# Nanobody replacements against 4a-hydroxytetrahydrobiopterin dehydratase

The target is 4a-hydroxytetrahydrobiopterin dehydratase.

Target sequence: MLMNLAEISKRMQRLKGWALEQNSIEKIFEFSSFKRAINFVNQVADIAENKEHHPDMIISYRIVRLSLSTHSEKTVTEKDFEVAEEIDKISL

Starting nanobody, numbered sequentially along the chain: QVQLVESGGGLVRTGGSLRLSCAASGSNSSISRAKWYRQAPGLQREWIATIYQLEGTEYASSVEGRFTGSRENEETVYLYLNNLEPEDTAVYYCEVINLLLRKTYWGQGTQVTVSS

Predicted starting complex, target first:
């Protein structure tokens, strides 16, 4: 489902520290240890499987970069925001 | 360009409390991770606390149990100073990293003075 710019802007305001790129929304996380980063990645995986919508994930030691886009639409959609909002609820 | 401002310092009696604030402003000013430091006259800068996005705050043993770090939102963090002692007198600094910009920022510091 395609979103107009006003809808995207409104949904971005509900997110915590995500950046809007041309075709994606992105966030970078730093953790106190590699195992904490992996624990977080596993929780993201659970969300992604439940929502049937998966981010790109880059793990560099204690740093995790997440990128969400709807590849079939070549842009961000409601699904990207739904997953990002659930990710923002993760507590470690 | 991100600007970082510490505030909330002041003069307080032994046993008192203060809340320090570290606020980032400017475009793309999100705080990925913040650290609090302090520096008393004639001493080296001392790490006090690290505030992450999702994890609990880490503390130096010298302040654990008395100081509490927290995140207000993506641009502002706090350090609550409780049961203050004269030895806590120092300039308190906030160091933040913005990982999307790959930049680290320091504020100019806020003075805390604890009197007997």
């Amino acid at each position: 489902m395609l979103m107009n710019l006003a809808e995207i802007s409104k949904r971005m305001q509900r997110l915590k520290g995500w950046a809007l790129e041309q075709n994606s929304i992105e966030k970078i996380f730093e953790f106190s240890s590699f195992k904490r980063a992996i624990n977080f990645v596993n929780q993201v995986a659970d969300i992604a499987e439940n929502k049937e919508h998966h981010p790109d994930m880059i793990i560099s030691y204690r740093i995790v970069r997440l990128s969400l886009s709807t590849h079939s639409e070549k842009t961000v959609t409601e699904k990207d925001f739904e997953v990002a909002e659930e990710i923002d609820k993760i507590s470690l | 360009q991100v600007q970082l401002v510490e505030s909330g310092g002041g003069l307080v009696r032994t046993g008192g409390s203060l809340r320090l604030s570290c606020a980032a402003s400017g475009s793309n000013s999100s705080i990925s991770r913040a650290k609090w430091y302090r520096q008393a006259p004639g001493l080296q800068r001392e790490w006090i606390a690290t505030i992450y996005q999702l994890e609990g705050t880490e503390y130096a043993s010298s302040v654990e149990g008395r100081f509490t770090g927290s995140r207000e939102n993506e641009e502002t963090v706090y350090l609550y100073l409780n049961n203050l002692e004269p030895e806590d007198t120092a300039v308190y600094y906030c160091e933040v990293i913005n990982l999307l910009l790959r930049k680290t920022y320091w504020g100019q510091g806020t003075q805390v003075t604890v009197s007997s």

All structures and outcomes here come from a structural model, so they are plausible predictions that no measurement has checked.

## L100I

L100I, in the nanobody's CDR3, scores about level with the starting design. Leu100 rests against the target's Ile28, and isoleucine keeps that contact while also reaching the target's Ala19. The two side chains are equally large and similarly hydrophobic, and the different branching seems to matter little. The starting design remains the running best.

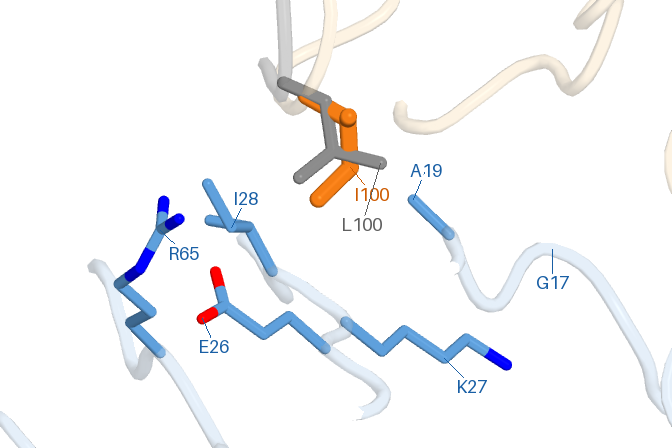
L100I near target Ala19 and Ile28, with the old side chain in gray, the new one in orange and target residues in blue. Only one of the repeated predictions is pictured each time, with dashes for its possible hydrogen bonds; only those that persist from model to model count as bonds in the text.

## L99A

L99A, one position earlier in CDR3, brings a large predicted loss. Leu99 also lies against the target's Ile28, but with alanine the model cannot place the nanobody reliably. A lone methyl group probably leaves too little hydrophobic surface to seat the loop. Leucine stays.

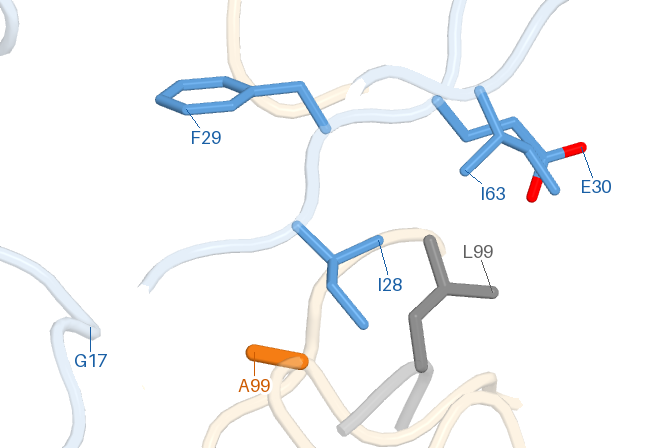
L99A beside target Ile28, Phe29 and Glu30.

## L100F

The calculation barely distinguishes L100F from the running best. Where leucine touches only Ile28 of the target, the phenyl ring extends to Ala19 and Glu21 as well. There is evidently room for an aromatic group, but the wider reach earns no clear advantage, and the mutant is set aside.

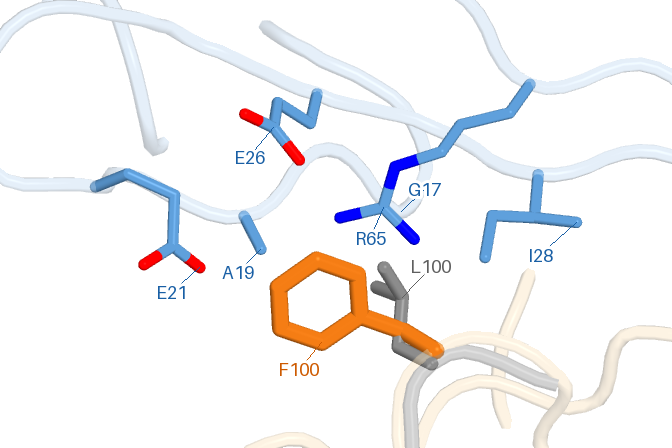
L100F with target Ala19, Glu21 and Ile28.

## R33D

R33D, in CDR1, is strongly disfavored by the calculation. Arg33 forms a salt bridge with the target's Glu30, whereas the aspartate mutant has no dependable binding pose. The replacement both removes the bridge and puts a negative charge near a negative target residue, so this mutant alone cannot say which matters more. Arg33 is retained.

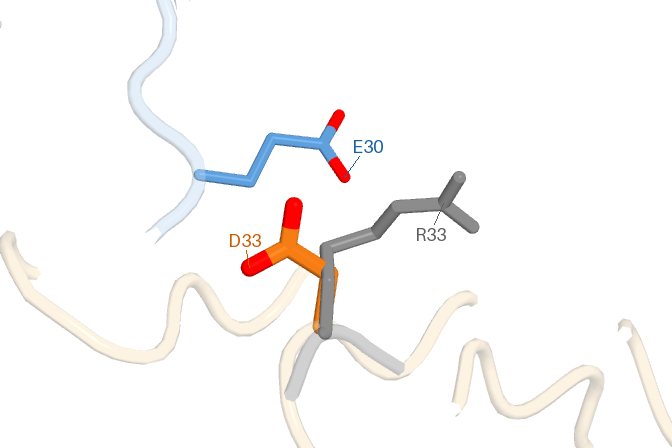
R33D near target Glu30, with the mutant laid onto the earlier design's pose.

## L54V

L54V, in CDR2, gives a predicted gain. Leu54 sits against a hydrophobic patch formed by the target's Phe29, Phe31, Phe40 and Leu92. Valine keeps all of these and adds Ile90 and Ser91, while the nanobody's Leu99 picks up target Phe29. Since the smaller residue touches more of the target, it probably lets the loop settle more closely into the patch. This mutant becomes the running best.

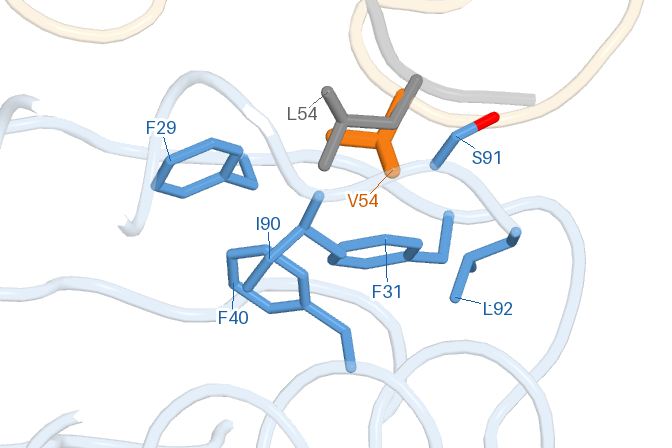
L54V among target Phe29, Phe31, Phe40, Ile90, Ser91 and Leu92.

## Y52R

Y52R, also in CDR2, scores below the running best. Tyr52 lies against the target's Phe31 and Ser32. Arginine is long enough to preserve those contacts, but it brings a positive charge close to the target's Arg62. That repulsion, perhaps along with the loss of the flat ring, is the likely cost. Tyrosine stays.

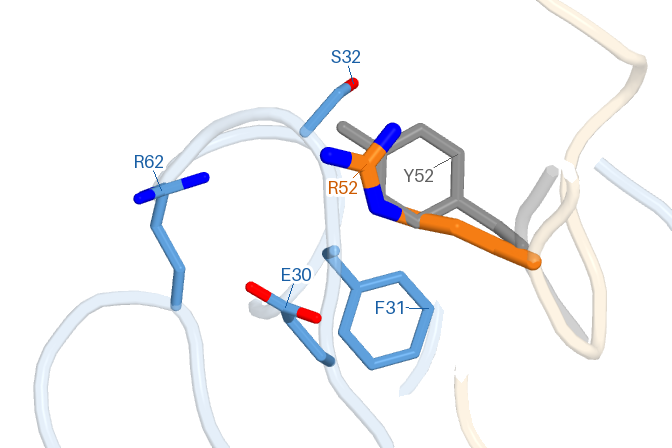
Y52R with target Phe31, Ser32 and Arg62.

## L100W

L100W is predicted to boost binding. In the running best, Leu100 touches the target's Ala19 and Ile28, and tryptophan extends this footprint to Glu21, Glu26 and Arg65. The nanobody's Gln53 also gains hydrogen bonds to the backbone of target Ile28 and Glu30.

The broad indole ring can cover both hydrophobic residues and the aliphatic stems of charged ones. Phenylalanine made no difference earlier, though before Val54 was present, so a ring alone may not be enough. The benefit could come from the wider coverage, the new hydrogen bonds or both. Trp100 joins Val54 in the running best.

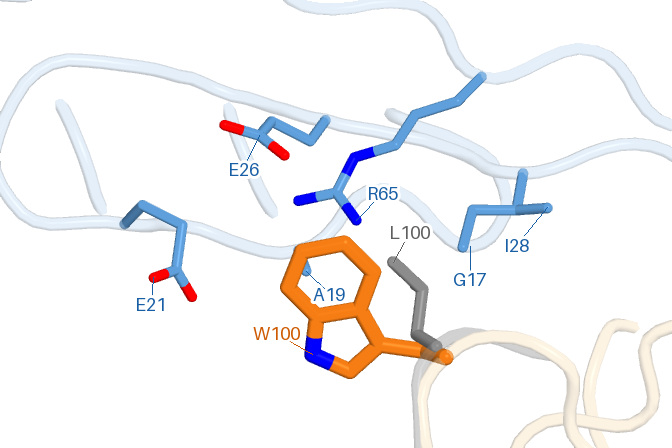
L100W against target Ala19, Glu21, Glu26, Ile28 and Arg65.

## V54L

V54L restores the original residue and produces a predicted loss. Leucine still meets the target's Phe29, Phe31 and Phe40, but gives up valine's packing against Ile90, Ser91 and Leu92. A new backbone hydrogen bond to Leu92 does not make up the difference. Valine is thus preferred with either leucine or tryptophan at nanobody position 100, which supports a better fit for the compact side chain. Val54 is kept.

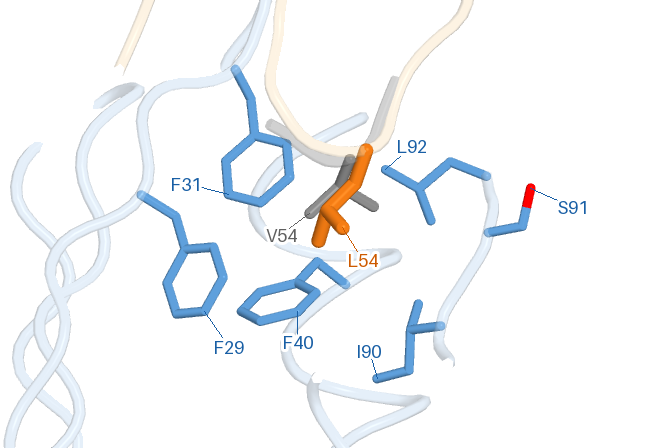
V54L facing target Phe29, Phe31, Phe40, Ile90, Ser91 and Leu92.

## E55Q

E55Q, in CDR2, is predicted to diminish binding sharply. Glu55 forms a salt bridge with the target's Arg36, hydrogen bonds to both the side chain and backbone of Ser32, and lies against Phe31 and Leu92. Glutamine only grazes Arg36.

Elsewhere, the nanobody's Gln53 loses its hydrogen bond to target Ile28 and Leu99 leaves target Phe29, although Tyr52 gains contact with target Glu30. Glutamine has nearly the same shape as glutamate, so the charged carboxylate appears to be what anchors this position. Glu55 remains.

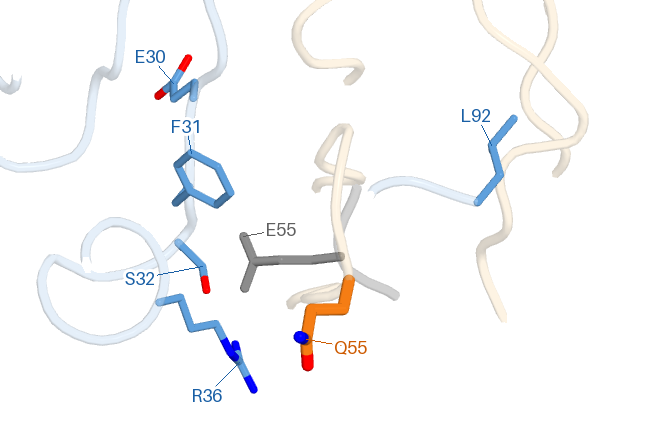
E55Q near target Phe31, Ser32, Arg36 and Leu92.

## Y52S

With Y52S, the design scores far below the running best. Serine makes no lasting contact with the target, where tyrosine covered Phe31 and Ser32. The rest of the nanobody adjusts: Gln53, Val54 and Trp100 lose their contacts with target Phe29, Phe40 and Glu21, respectively. In exchange, Val54 gains a backbone hydrogen bond to target Leu92, and Trp100 reaches target Lys27. Tyrosine's bulk seems to support the whole arrangement, and it is retained.

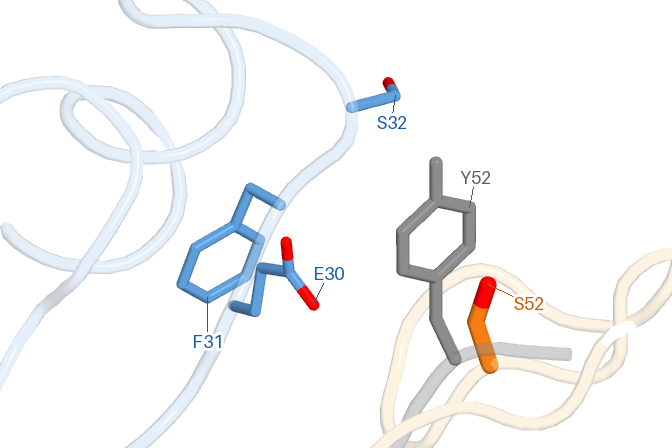
Y52S beside target Glu30, Phe31 and Ser32.

## Q53M

The calculation disfavors Q53M, in CDR2. Gln53 hydrogen bonds to the target backbone at Ile28 and Glu30 and rests on Phe29. Methionine keeps Phe29 and adds Lys27, but both hydrogen bonds disappear. Exposed backbone along a strand suits an amide partner, and a largely nonpolar side chain is probably a poor substitute. Gln53 stays.

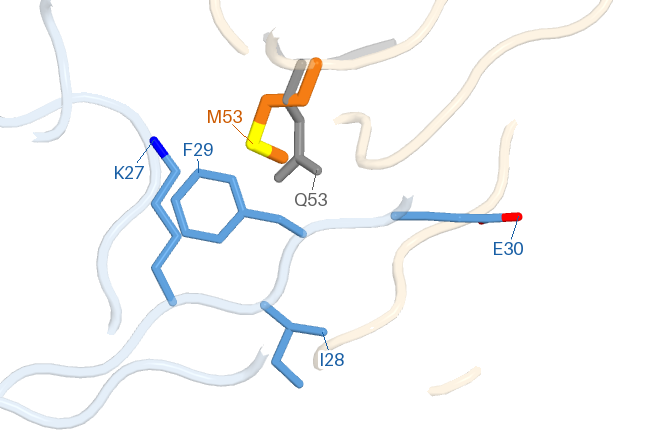
Q53M along target Lys27, Ile28, Phe29 and Glu30.

## W100Y

W100Y leaves predicted binding essentially unchanged. Tyrosine keeps the target's Ala19 and Glu21, drops Glu26, Ile28 and Arg65, and forms a hydrogen bond with Glu21. That polar contact may offset the smaller footprint, so tryptophan's full coverage is apparently not essential. The running best keeps Trp100.

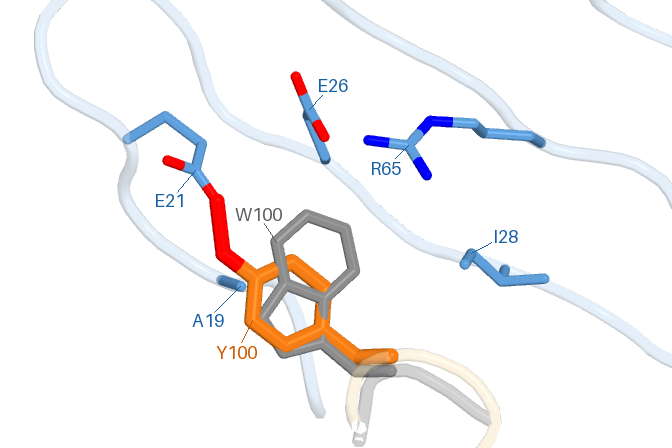
W100Y with target Ala19, Glu21, Glu26, Ile28 and Arg65.

## R33L

R33L scores above the running best. The salt bridge from Arg33 to the target's Glu30 gives way to simple packing of leucine against the same residue. A surface salt bridge can be worth little once the costs of shedding water and fixing a flexible side chain are paid, though the contacts alone do not explain the gain. The result suggests that aspartate fared badly because of its negative charge or short polar side chain, more than the missing bridge. Leu33 is carried forward.

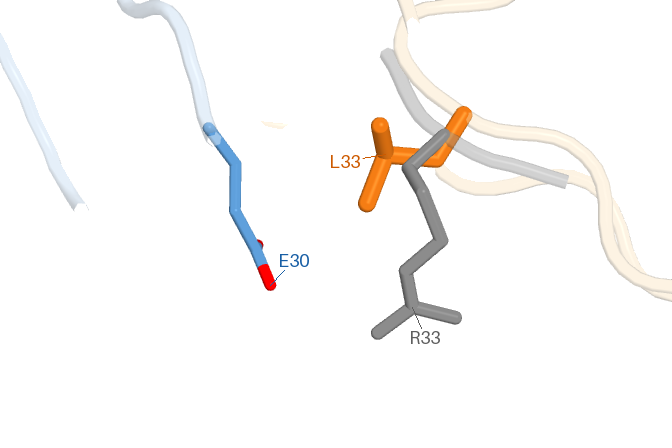
R33L next to target Glu30.

## Y52D

Y52D leads to a large predicted loss. Tyr52 now touches the target's Glu30, Phe31 and Ser32, and with aspartate the model finds no convincing pose. Like serine, aspartate is probably too short to cover this surface, and it may also be repelled by Glu30. Since arginine scored below tyrosine too, neither charge offers an advantage here. Tyr52 is kept.

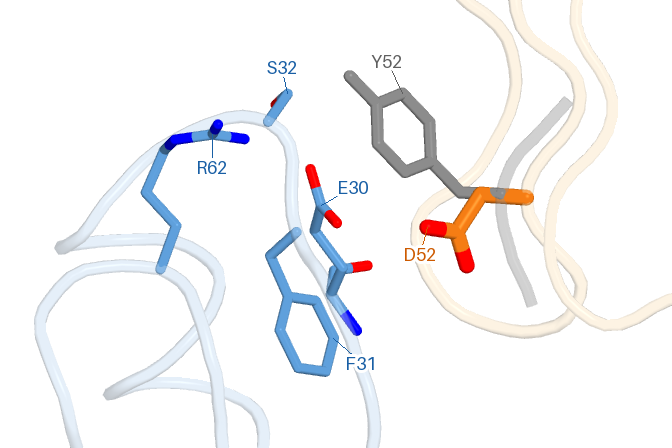
Y52D near target Glu30, Phe31, Ser32 and Arg62, with the mutant laid onto the earlier design's pose.

## L99R

L99R is heavily disfavored by the calculation. Leu99 lies across the target's Ile28, Phe29 and Glu30. Arginine keeps Ile28 and forms a salt bridge with Glu30, but loses Phe29. The nanobody's Leu33 also leaves Glu30, and Gln53 loses both hydrogen bonds to the target backbone. The new charge pair seems to come at the expense of neighboring contacts. Together with the alanine mutant, this points to a need for a medium-sized hydrophobic residue, and leucine stays.

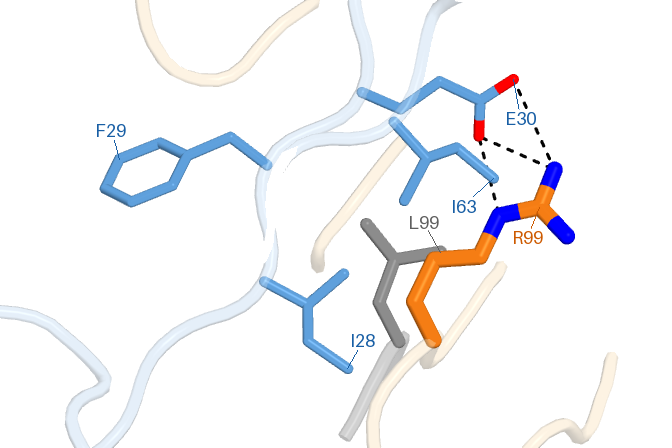
L99R with target Ile28, Phe29 and Glu30.

## E55H

E55H is predicted to diminish binding. Histidine preserves glutamate's packing on the target's Phe31, Ser32, Arg36 and Leu92, as well as the hydrogen bond to the Ser32 backbone. It loses the salt bridge to Arg36 and the hydrogen bond to the Ser32 side chain. The retained contacts may explain why it costs less than glutamine did, but both mutants argue for a negative charge. Glu55 stays.

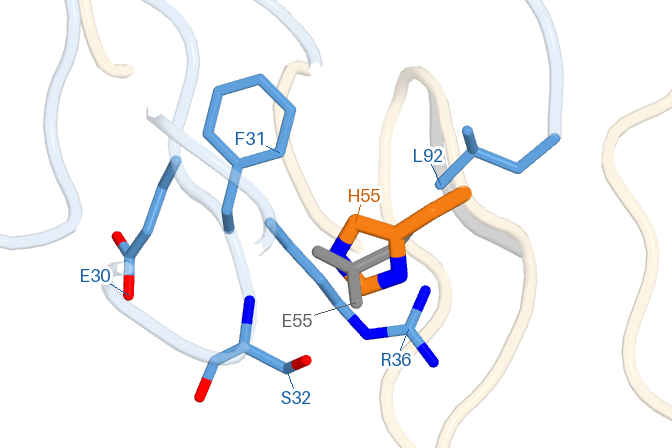
E55H among target Phe31, Ser32, Arg36 and Leu92.

## The final design

The best design overall carries R33L, L54V and L100W. It scores far above the starting nanobody, and its interface is predicted with confidence.

Final sequence: QVQLVESGGGLVRTGGSLRLSCAASGSNSSISLAKWYRQAPGLQREWIATIYQVEGTEYASSVEGRFTGSRENEETVYLYLNNLEPEDTAVYYCEVINLWLRKTYWGQGTQVTVSS

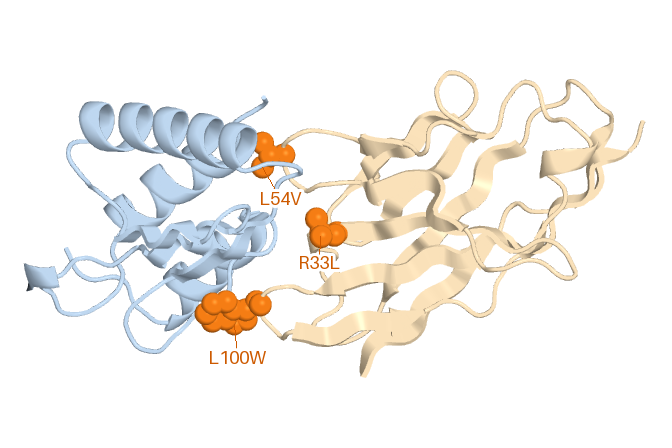
The whole final complex, with the target in pale blue, the nanobody in pale orange and side chains that differ from the start as orange spheres.

## What the predictions favor

The modelled interface centers on the target's stretch from Ile28 to Ser32, with CDR2 supplying much of the contact. The predictions favor a large aromatic residue, tyrosine, at nanobody position 52 and an amide at 53 to hydrogen bond with the target backbone. At 54 they favor compact valine in the target's phenylalanine-rich patch, and at 55 glutamate to engage target Ser32 and Arg36.

In CDR3, leucine is favored at 99, over target Ile28 and Phe29. Position 100 is more tolerant, with tryptophan scoring above leucine and tyrosine about matching tryptophan. In CDR1, leucine at 33 is preferred to either charged residue tried. Framework Glu74 touches target Lys16, but its contribution is untested.

The calculations argue against shrinking positions 52 or 99, removing the amide at 53, neutralizing 55, or placing a negative charge near target Glu30 or a positive one near target Arg62. They also give no reason to pursue a salt bridge with Glu30: the predictions favor packing against that residue and keeping the charge pairing for Arg36.